Q: Which surface of the DUF5606 domain-containing protein does this 74-residue, three-helix binder cover? Here are the two sequences.

Target: MQLLGIGSRIQHNELGKGVVTNVTSKHYWVTFIENGLETIDIDSDFEVIEAVEDEVDSVSFSDVENSLITILRKWSDASSITPIADKWKKGTLVLEPGDGKSSNKEIPIDTFFHKIVMVRDRIRVMEQKINASKNLVDQEKVDLQQYITRIYGSFTSFNVLFKSKEDQFVGERSK

Starting binder: SALRAIFEALAQRILRLLEKHKLSPYYRARLLAILRVMEDVRESDESDEEKLRKLIKNIEQMLAVVYEAARENQ

A: It covers a mostly greasy surface with charged residues around it. On the target, a helical stretch offers Phe61, Val64, Leu68, Ile71, Leu72 and Trp75, and neighbouring strands offer Val19, Thr21, Asn22 and Thr31. Arg9, Glu34, Glu65 and Lys74 add charge. The binder's helix 1 lies on the target's helical stretch, helix 2 reaches both helix and strands, and helix 3 meets Trp75, Glu34 and Thr31. All of this, structures and outcomes alike, comes from scoring modelled interfaces, not from measurement.

Q: The starting design is the first baseline. If Ser1Asn and Arg36Glu were made, would you call the predicted result a stronger or weaker binder?

A: Weaker, by a large margin in the predictions, so the baseline stays. Ser1, in a loop, has no steady target contact. Arg36, on helix 2, uses its side chain to hydrogen-bond the backbone of the target's Gly7, though it sits near the like-charged Arg9. With both substitutions, the model no longer settles on a reliable placement. Losing the arginine's hydrogen bond may contribute, but that is an inference.

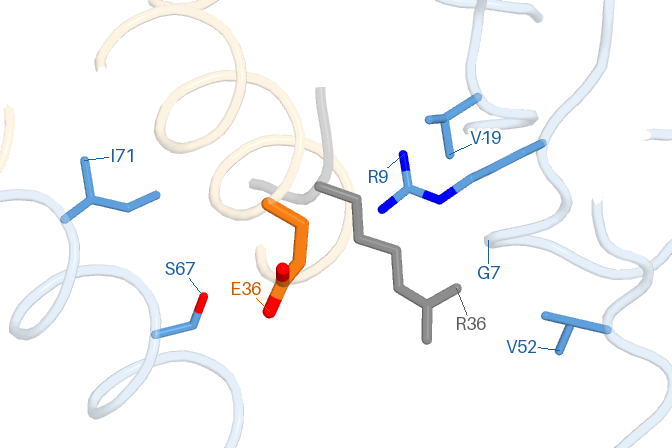
Arg36Glu laid onto the earlier design's pose, near target residues Gly7 and Arg9; old side chain gray, new one orange, target residues blue. Here and below, any dashes link polar atoms that lie close in one sampled model; the text counts only contacts that most of the models share.

Q: For binding to the target, is the Asp40Lys and Arg42Met variant a predicted upgrade or a downgrade?

A: A predicted downgrade, and the baseline is kept. Asp40, on helix 2, forms a salt bridge with the target's Arg9 and touches Ile33. Lys40 still touches Ile33 but now sets positive charge beside Arg9, and that repulsion is the likelier problem. Farther along the helix, Met42 keeps Arg42's contacts with Lys74 and Trp75 while removing a like charge near Lys74. The step doesn't separate the two effects.

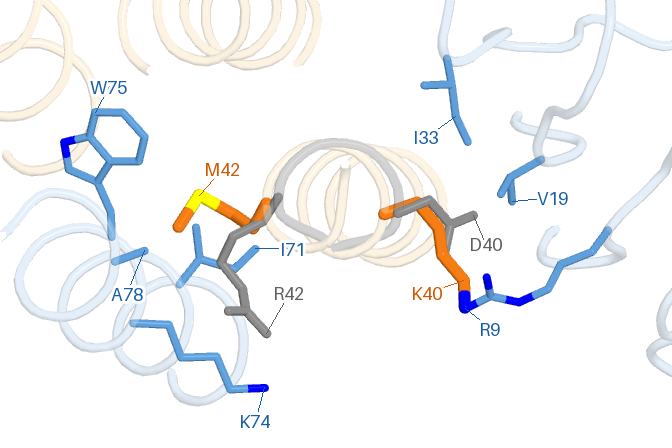
Asp40Lys and Arg42Met, with target residues Arg9, Ile33, Lys74 and Trp75.

Q: Is this binder predicted to be worse than the baseline after Arg28Val, Ala33Trp, Arg42Gln and Leu52Tyr?

A: Yes, far worse, and the baseline stands. On helix 2, Arg28 hydrogen-bonds the backbone of the target's Val59 and lies against Ser60, Phe61 and Val64, Ala33 rests on Thr21, and Arg42 meets Lys74 and Trp75. Leu52, on helix 3, also meets Trp75. The variant has no dependable predicted pose, so its new contacts can't be read. Tryptophan is much bulkier than alanine and may not fit against Thr21, but four substitutions arrive together and none can be singled out.

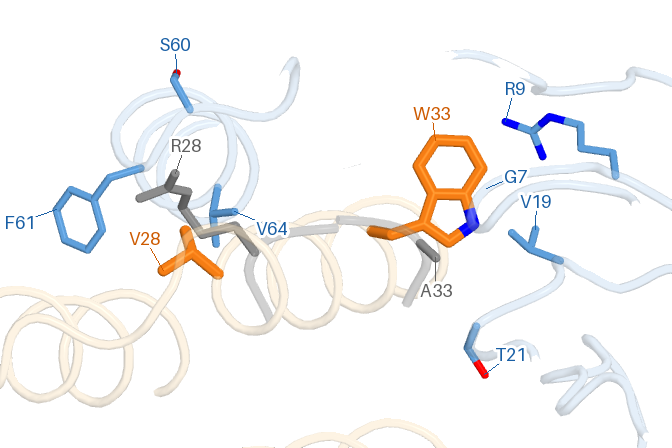
Arg28Val and Ala33Trp laid onto the earlier design's pose, near target residues Thr21, Phe61 and Val64.

Q: I was wondering whether you might tell me if Arg28Tyr with Leu32Ile is predicted to make this a weaker binder of the target.

A: Not weaker; far stronger, in fact, by prediction. Both substitutions, on helix 2, carry forward into a new baseline. Tyr28 gives up Arg28's hydrogen bond to the Val59 backbone but keeps the contacts with Val59, Ser60, Phe61 and Val64. Residue 32 moves from Val59 to Asp63 and Val64. Elsewhere, the binder's Glu8 gains Leu72 and Glu19 gains Phe61, while Ala29 loses Ile6. An aromatic ring plausibly suits the greasy Phe61 and Val64 better than a charged chain does, though the pair isn't tested apart.

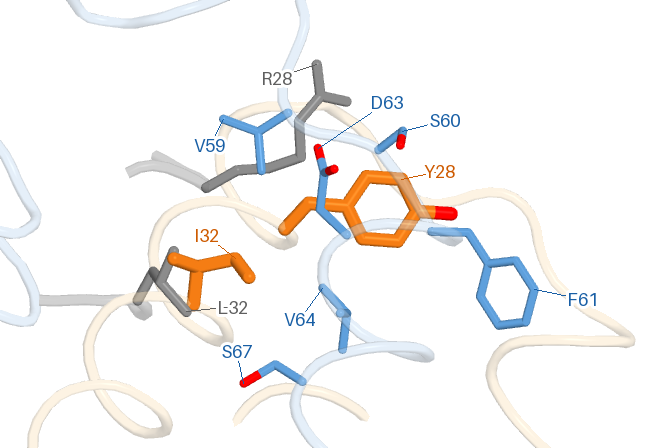
Arg28Tyr and Leu32Ile, with target residues Val59, Phe61, Asp63 and Val64.

Q: If Leu17Arg and Arg53Gln were made on that new baseline, would you call the predicted result stronger or weaker?

A: Weaker, so the baseline is unchanged. Leu17 is on helix 1 and Arg53 on helix 3, and neither has a steady target contact before or after. The predicted pose shifts, but the contacts don't explain why the design loses ground.

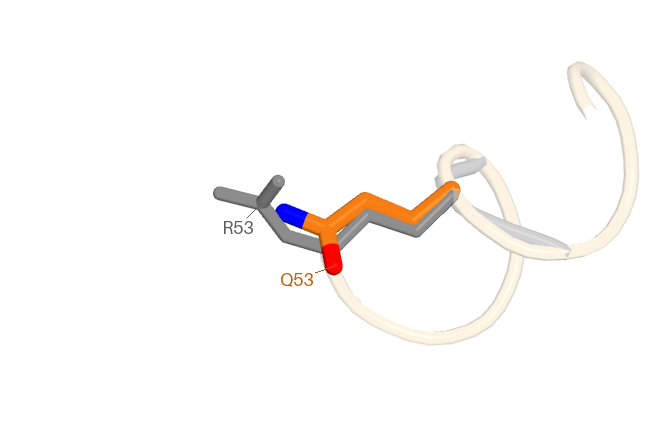
Arg53Gln, with the old binder laid onto the new pose; no target residue is close enough to be drawn.

Q: Is the variant with Arg13Glu, Arg30Glu, Leu52Ile and Arg53Tyr a predicted upgrade or a downgrade?

A: A steep predicted downgrade; the baseline remains. Residues 13 and 53 don't steadily touch the target in either version. On helix 2, Arg30 lies against the target's Asn22, whereas Glu30 only grazes Ile6 and Thr21. On helix 3, Ile52 has a fainter hold on Trp75 than Leu52 has. Glu8 also loses Leu72, and Ile34 loses Thr21. This general thinning of contact may account for the drop, without showing which substitution starts it.

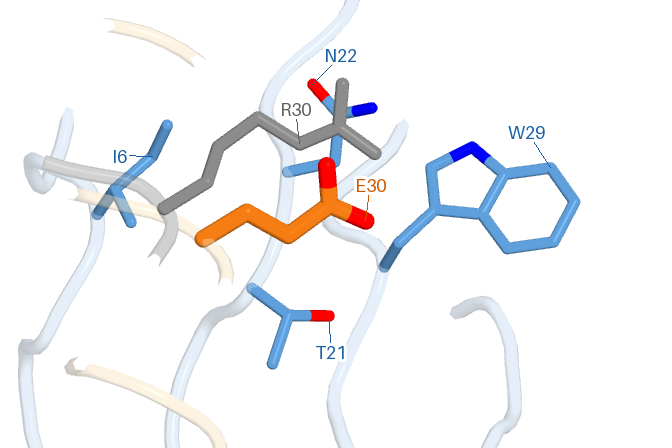
Arg30Glu, with target residues Ile6, Thr21 and Asn22.

Q: Is the binder predicted to be worse than the baseline after Ala11Lys, Tyr26His, Leu31Ile and Arg42Met?

A: Yes, far worse, and nothing is carried forward. Ala11, on helix 1, nestles against the target's Leu68 and Leu72. On helix 2, Tyr26 touches Ile6 and both touches and hydrogen-bonds Asn22, Leu31 covers Val64, and Arg42 meets Lys74 and Trp75. The variant's predicted placement is unreliable. A long, charged lysine is a poor match for two leucines, which may be part of the trouble, but the step can't isolate it.

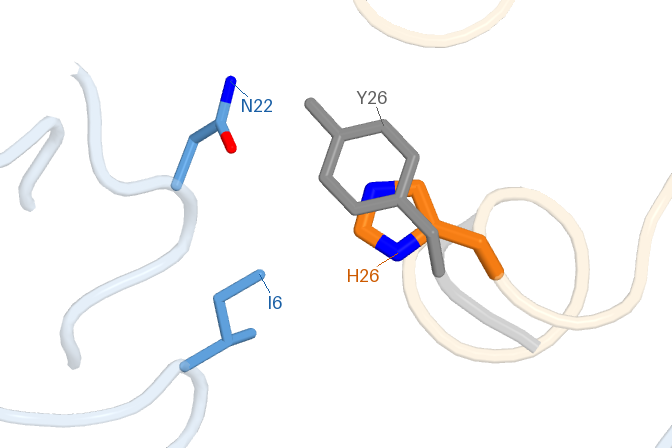
Tyr26His laid onto the earlier design's pose, near target residues Ile6 and Asn22.

Q: I was wondering whether Gln12His and Arg13Met are predicted to make this a weaker binder.

A: Not weaker, just about equivalent in the predictions, so the baseline stays. Both positions are on helix 1 and lack steady target contacts. His12 now lightly meets the target's Leu72, Ile81 and His114, Met13 still meets nothing, and Glu8 loses Leu72. The faint new touches may simply offset that loss.

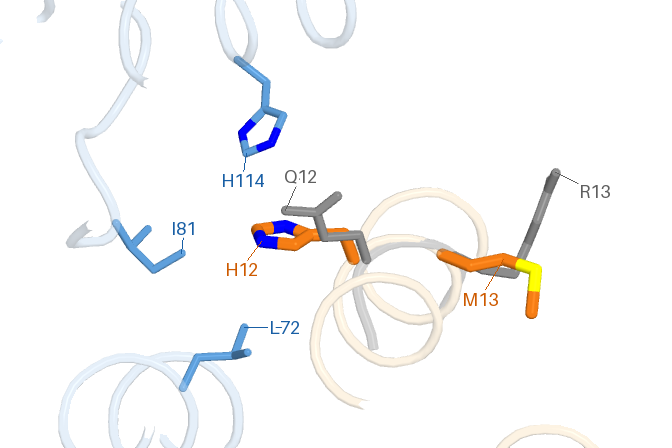
Gln12His and Arg13Met, with the old binder laid onto the new pose, near target residues Leu72, Ile81 and His114.

Q: If Ala2Glu and Val37Arg were made, would you call the predicted result a stronger or weaker binder?

A: Weaker, and by a wide margin; the baseline holds. Ala2, on helix 1, has no steady target contact. Val37, on helix 2, fits against the target's Val19, Thr31 and Ile33. The model finds no trustworthy pose for the variant. A large, charged arginine probably suits that largely greasy patch badly.

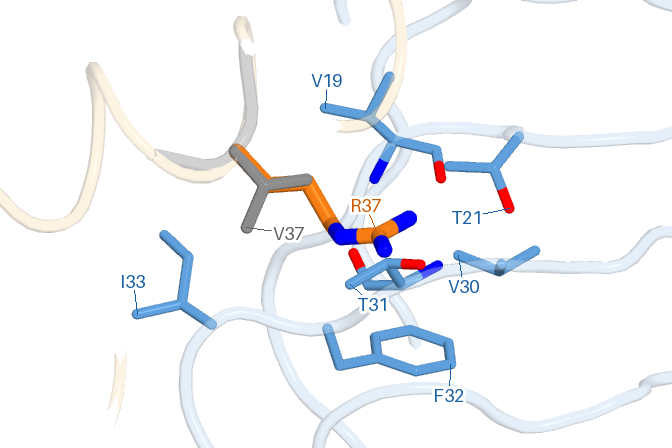
Val37Arg laid onto the earlier design's pose, near target residues Val19, Thr31 and Ile33.

Q: Is the Asp40Met and Glu49Asp variant a predicted upgrade or a downgrade?

A: Neither; a sideways move in the predictions, and the baseline is kept. Met40, on helix 2, loses Asp40's salt bridge with the target's Arg9, keeps Ile33 and adds Lys17. Residue 49, on helix 3, has no steady contact either way. Elsewhere, Gln12 gains a hydrogen bond to the target's Arg122, and Arg36 loses Val19. Methionine's greasy contact may make up for the missing bridge, and unlike lysine it brings no charge to repel Arg9.

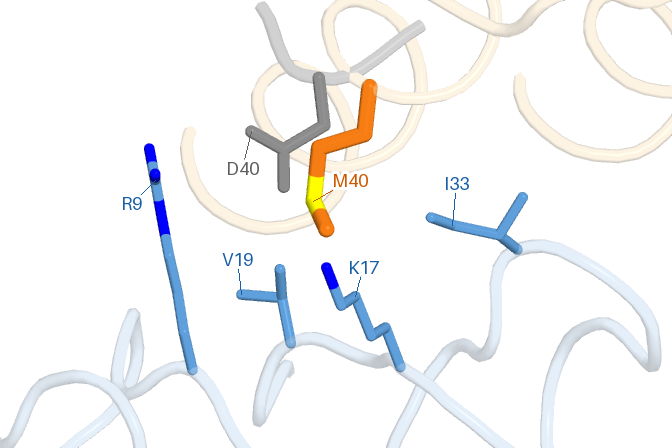
Asp40Met, with target residues Arg9, Lys17 and Ile33.

Q: Is this binder predicted to be worse than the baseline after Gln12Leu, Glu39Ser, Arg42Met and Gln61Glu?

A: No, it is predicted to bind better, and all four substitutions join the baseline. On helix 1, residue 12 still has no steady target contact. On helix 2, Ser39 keeps only a light touch on the target's Ile71, where Glu39 also grazed Arg9 and Ser67. Met42 holds Lys74 and Trp75 and adds Ile71. On helix 3, Glu61 retains the hydrogen bond to Thr31 and the contacts with Thr31 and Leu37. Uncharged Met42 may help by easing the repulsion near Lys74, but the gain belongs to the group.

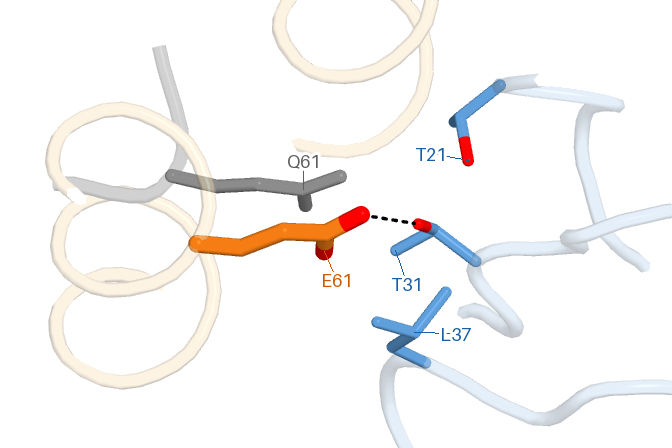
Gln61Glu, with target residues Thr31 and Leu37.

Q: I was wondering whether Leu18Asp and Leu52Ala are predicted to make this a weaker binder.

A: Yes, a far weaker one, so the baseline stays. Leu18, on helix 1, covers the target's Phe61, and Leu52, on helix 3, covers Trp75. The variant has no convincing predicted pose. Asp18 would set a charge against an aromatic ring and Ala52 would offer Trp75 less surface, so either could be responsible.

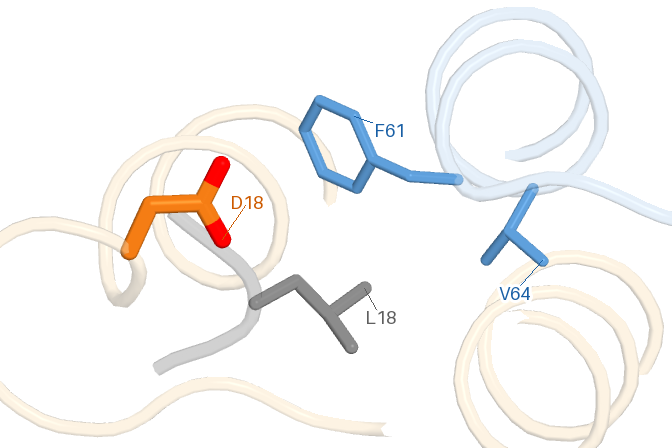
Leu18Asp laid onto the earlier design's pose, near target residues Phe61 and Val64.

Q: If Arg30His, Asp40Asn, Leu52Phe and Glu61Leu were made, would you call the predicted result stronger or weaker?

A: Much weaker, and the baseline is retained. His30 swaps the target's Asn22 for Ile6 and a hydrogen bond to the Thr21 backbone. Asn40 keeps Ile33 but loses the salt bridge with Arg9. Phe52 still covers Trp75. Leu61 loses both Thr31 and Leu37, and its side chain can't hydrogen-bond as glutamate's does. Tyr26 also loses Ile6 and Asn22. New contacts from Leu35 to Ile71 and from Arg36 to Gly7 and Val19 evidently don't compensate, though the blame can't be divided.

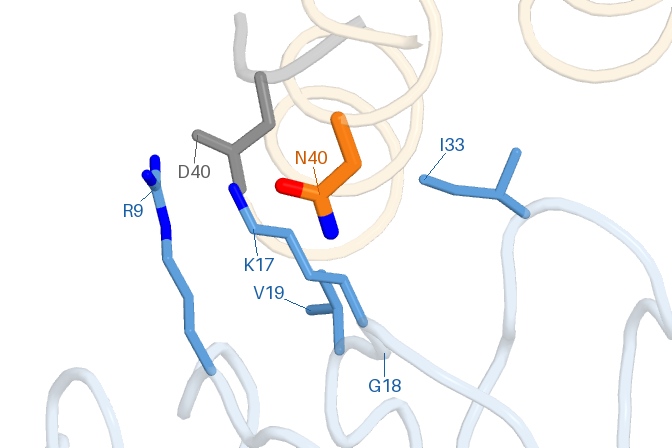
Asp40Asn, with target residues Arg9 and Ile33.

Q: Is the variant with Ala11Val, Leu18Val, Ala33Ser and Glu46Trp a predicted upgrade or a downgrade?

A: A predicted downgrade; the baseline stays. Val11 keeps the target's Leu72 but loses Leu68, while Val18 stays on Phe61 and Ser33 on Thr21. In the loop before helix 3, Trp46 replaces a like charge near Glu34 with contacts to Ile33 and Glu34. Nearby, Lys54 trades its salt bridge with Glu34 for a hydrogen bond to that residue's backbone, and Phe7 loses Ile71. The lost helix 1 contacts may outweigh what Trp46 adds.

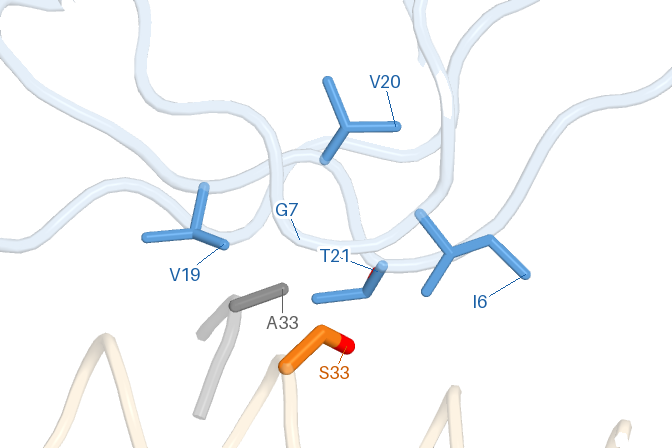
Ala33Ser, with target residue Thr21 and its neighbours.

Q: Is the binder predicted to be worse than the baseline after Leu15Tyr, Leu35Gln, Met42Lys and Leu52Ile?

A: Yes, it is predicted to bind worse, and the baseline stands. Tyr15, on helix 1, keeps the target's Glu65 and Leu68 and adds a hydrogen bond to Glu65. On helix 2, Gln35 gains hydrogen bonds to Ser67 and the Val64 backbone, but gives up packing against Val64 and Leu68. Lys42 loses Ile71 and brings positive charge back near Lys74. Ile52 still covers Trp75, while Ile14 loses Leu68. The new hydrogen bonds may not repay the lost greasy contact.

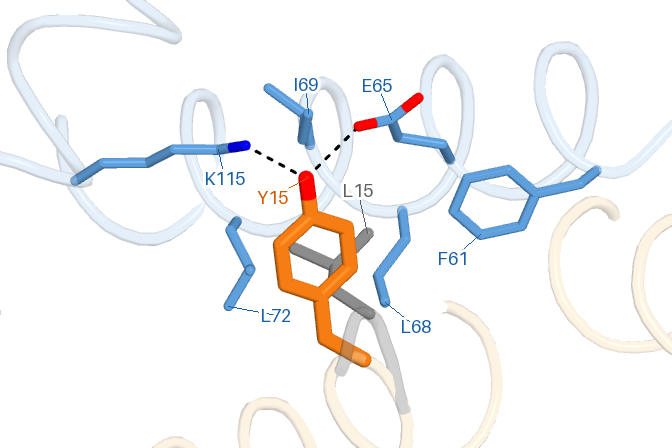
Leu15Tyr, with target residues Glu65 and Leu68.

Q: Which design comes out best overall?

A: The one carrying Gln12Leu, Arg28Tyr, Leu32Ile, Glu39Ser, Arg42Met and Gln61Glu. It is predicted to bind far better than the starting design.

Best binder: SALRAIFEALALRILRLLEKHKLSPYYYARLIAILRVMSDVMESDESDEEKLRKLIKNIEEMLAVVYEAARENQ

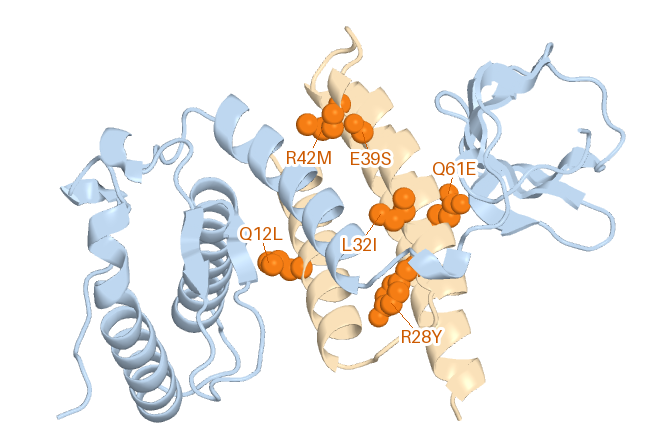
The whole final complex, target pale blue and binder pale orange, with the side chains that differ from the start as orange spheres.

Q: So what does this target want from a binder?

A: The predictions favor greasy side chains over the target's helical stretch: small Ala11 and Leu15 near Leu68, Leu18 on Phe61, Leu35 by Val64 and Leu68, and Leu52 on Trp75. Every replacement tried at these positions sits in a losing step, though always in company. Tyr28 beside Phe61 and Met42 beside Trp75 belong to winning groups, although Met42 also appears in losing ones. Against the strands, the predictions favor keeping Val37 greasy, Ala33 small, Tyr26 near Asn22 and Arg36 by Gly7. Position 61 seems to need a side chain that can hydrogen-bond Thr31, as both glutamine and glutamate do. Position 40 tolerates aspartate or methionine, but lysine looks unwise beside Arg9. Above all, avoid putting charge into the greasy patches or like charges next to Arg9 and Lys74.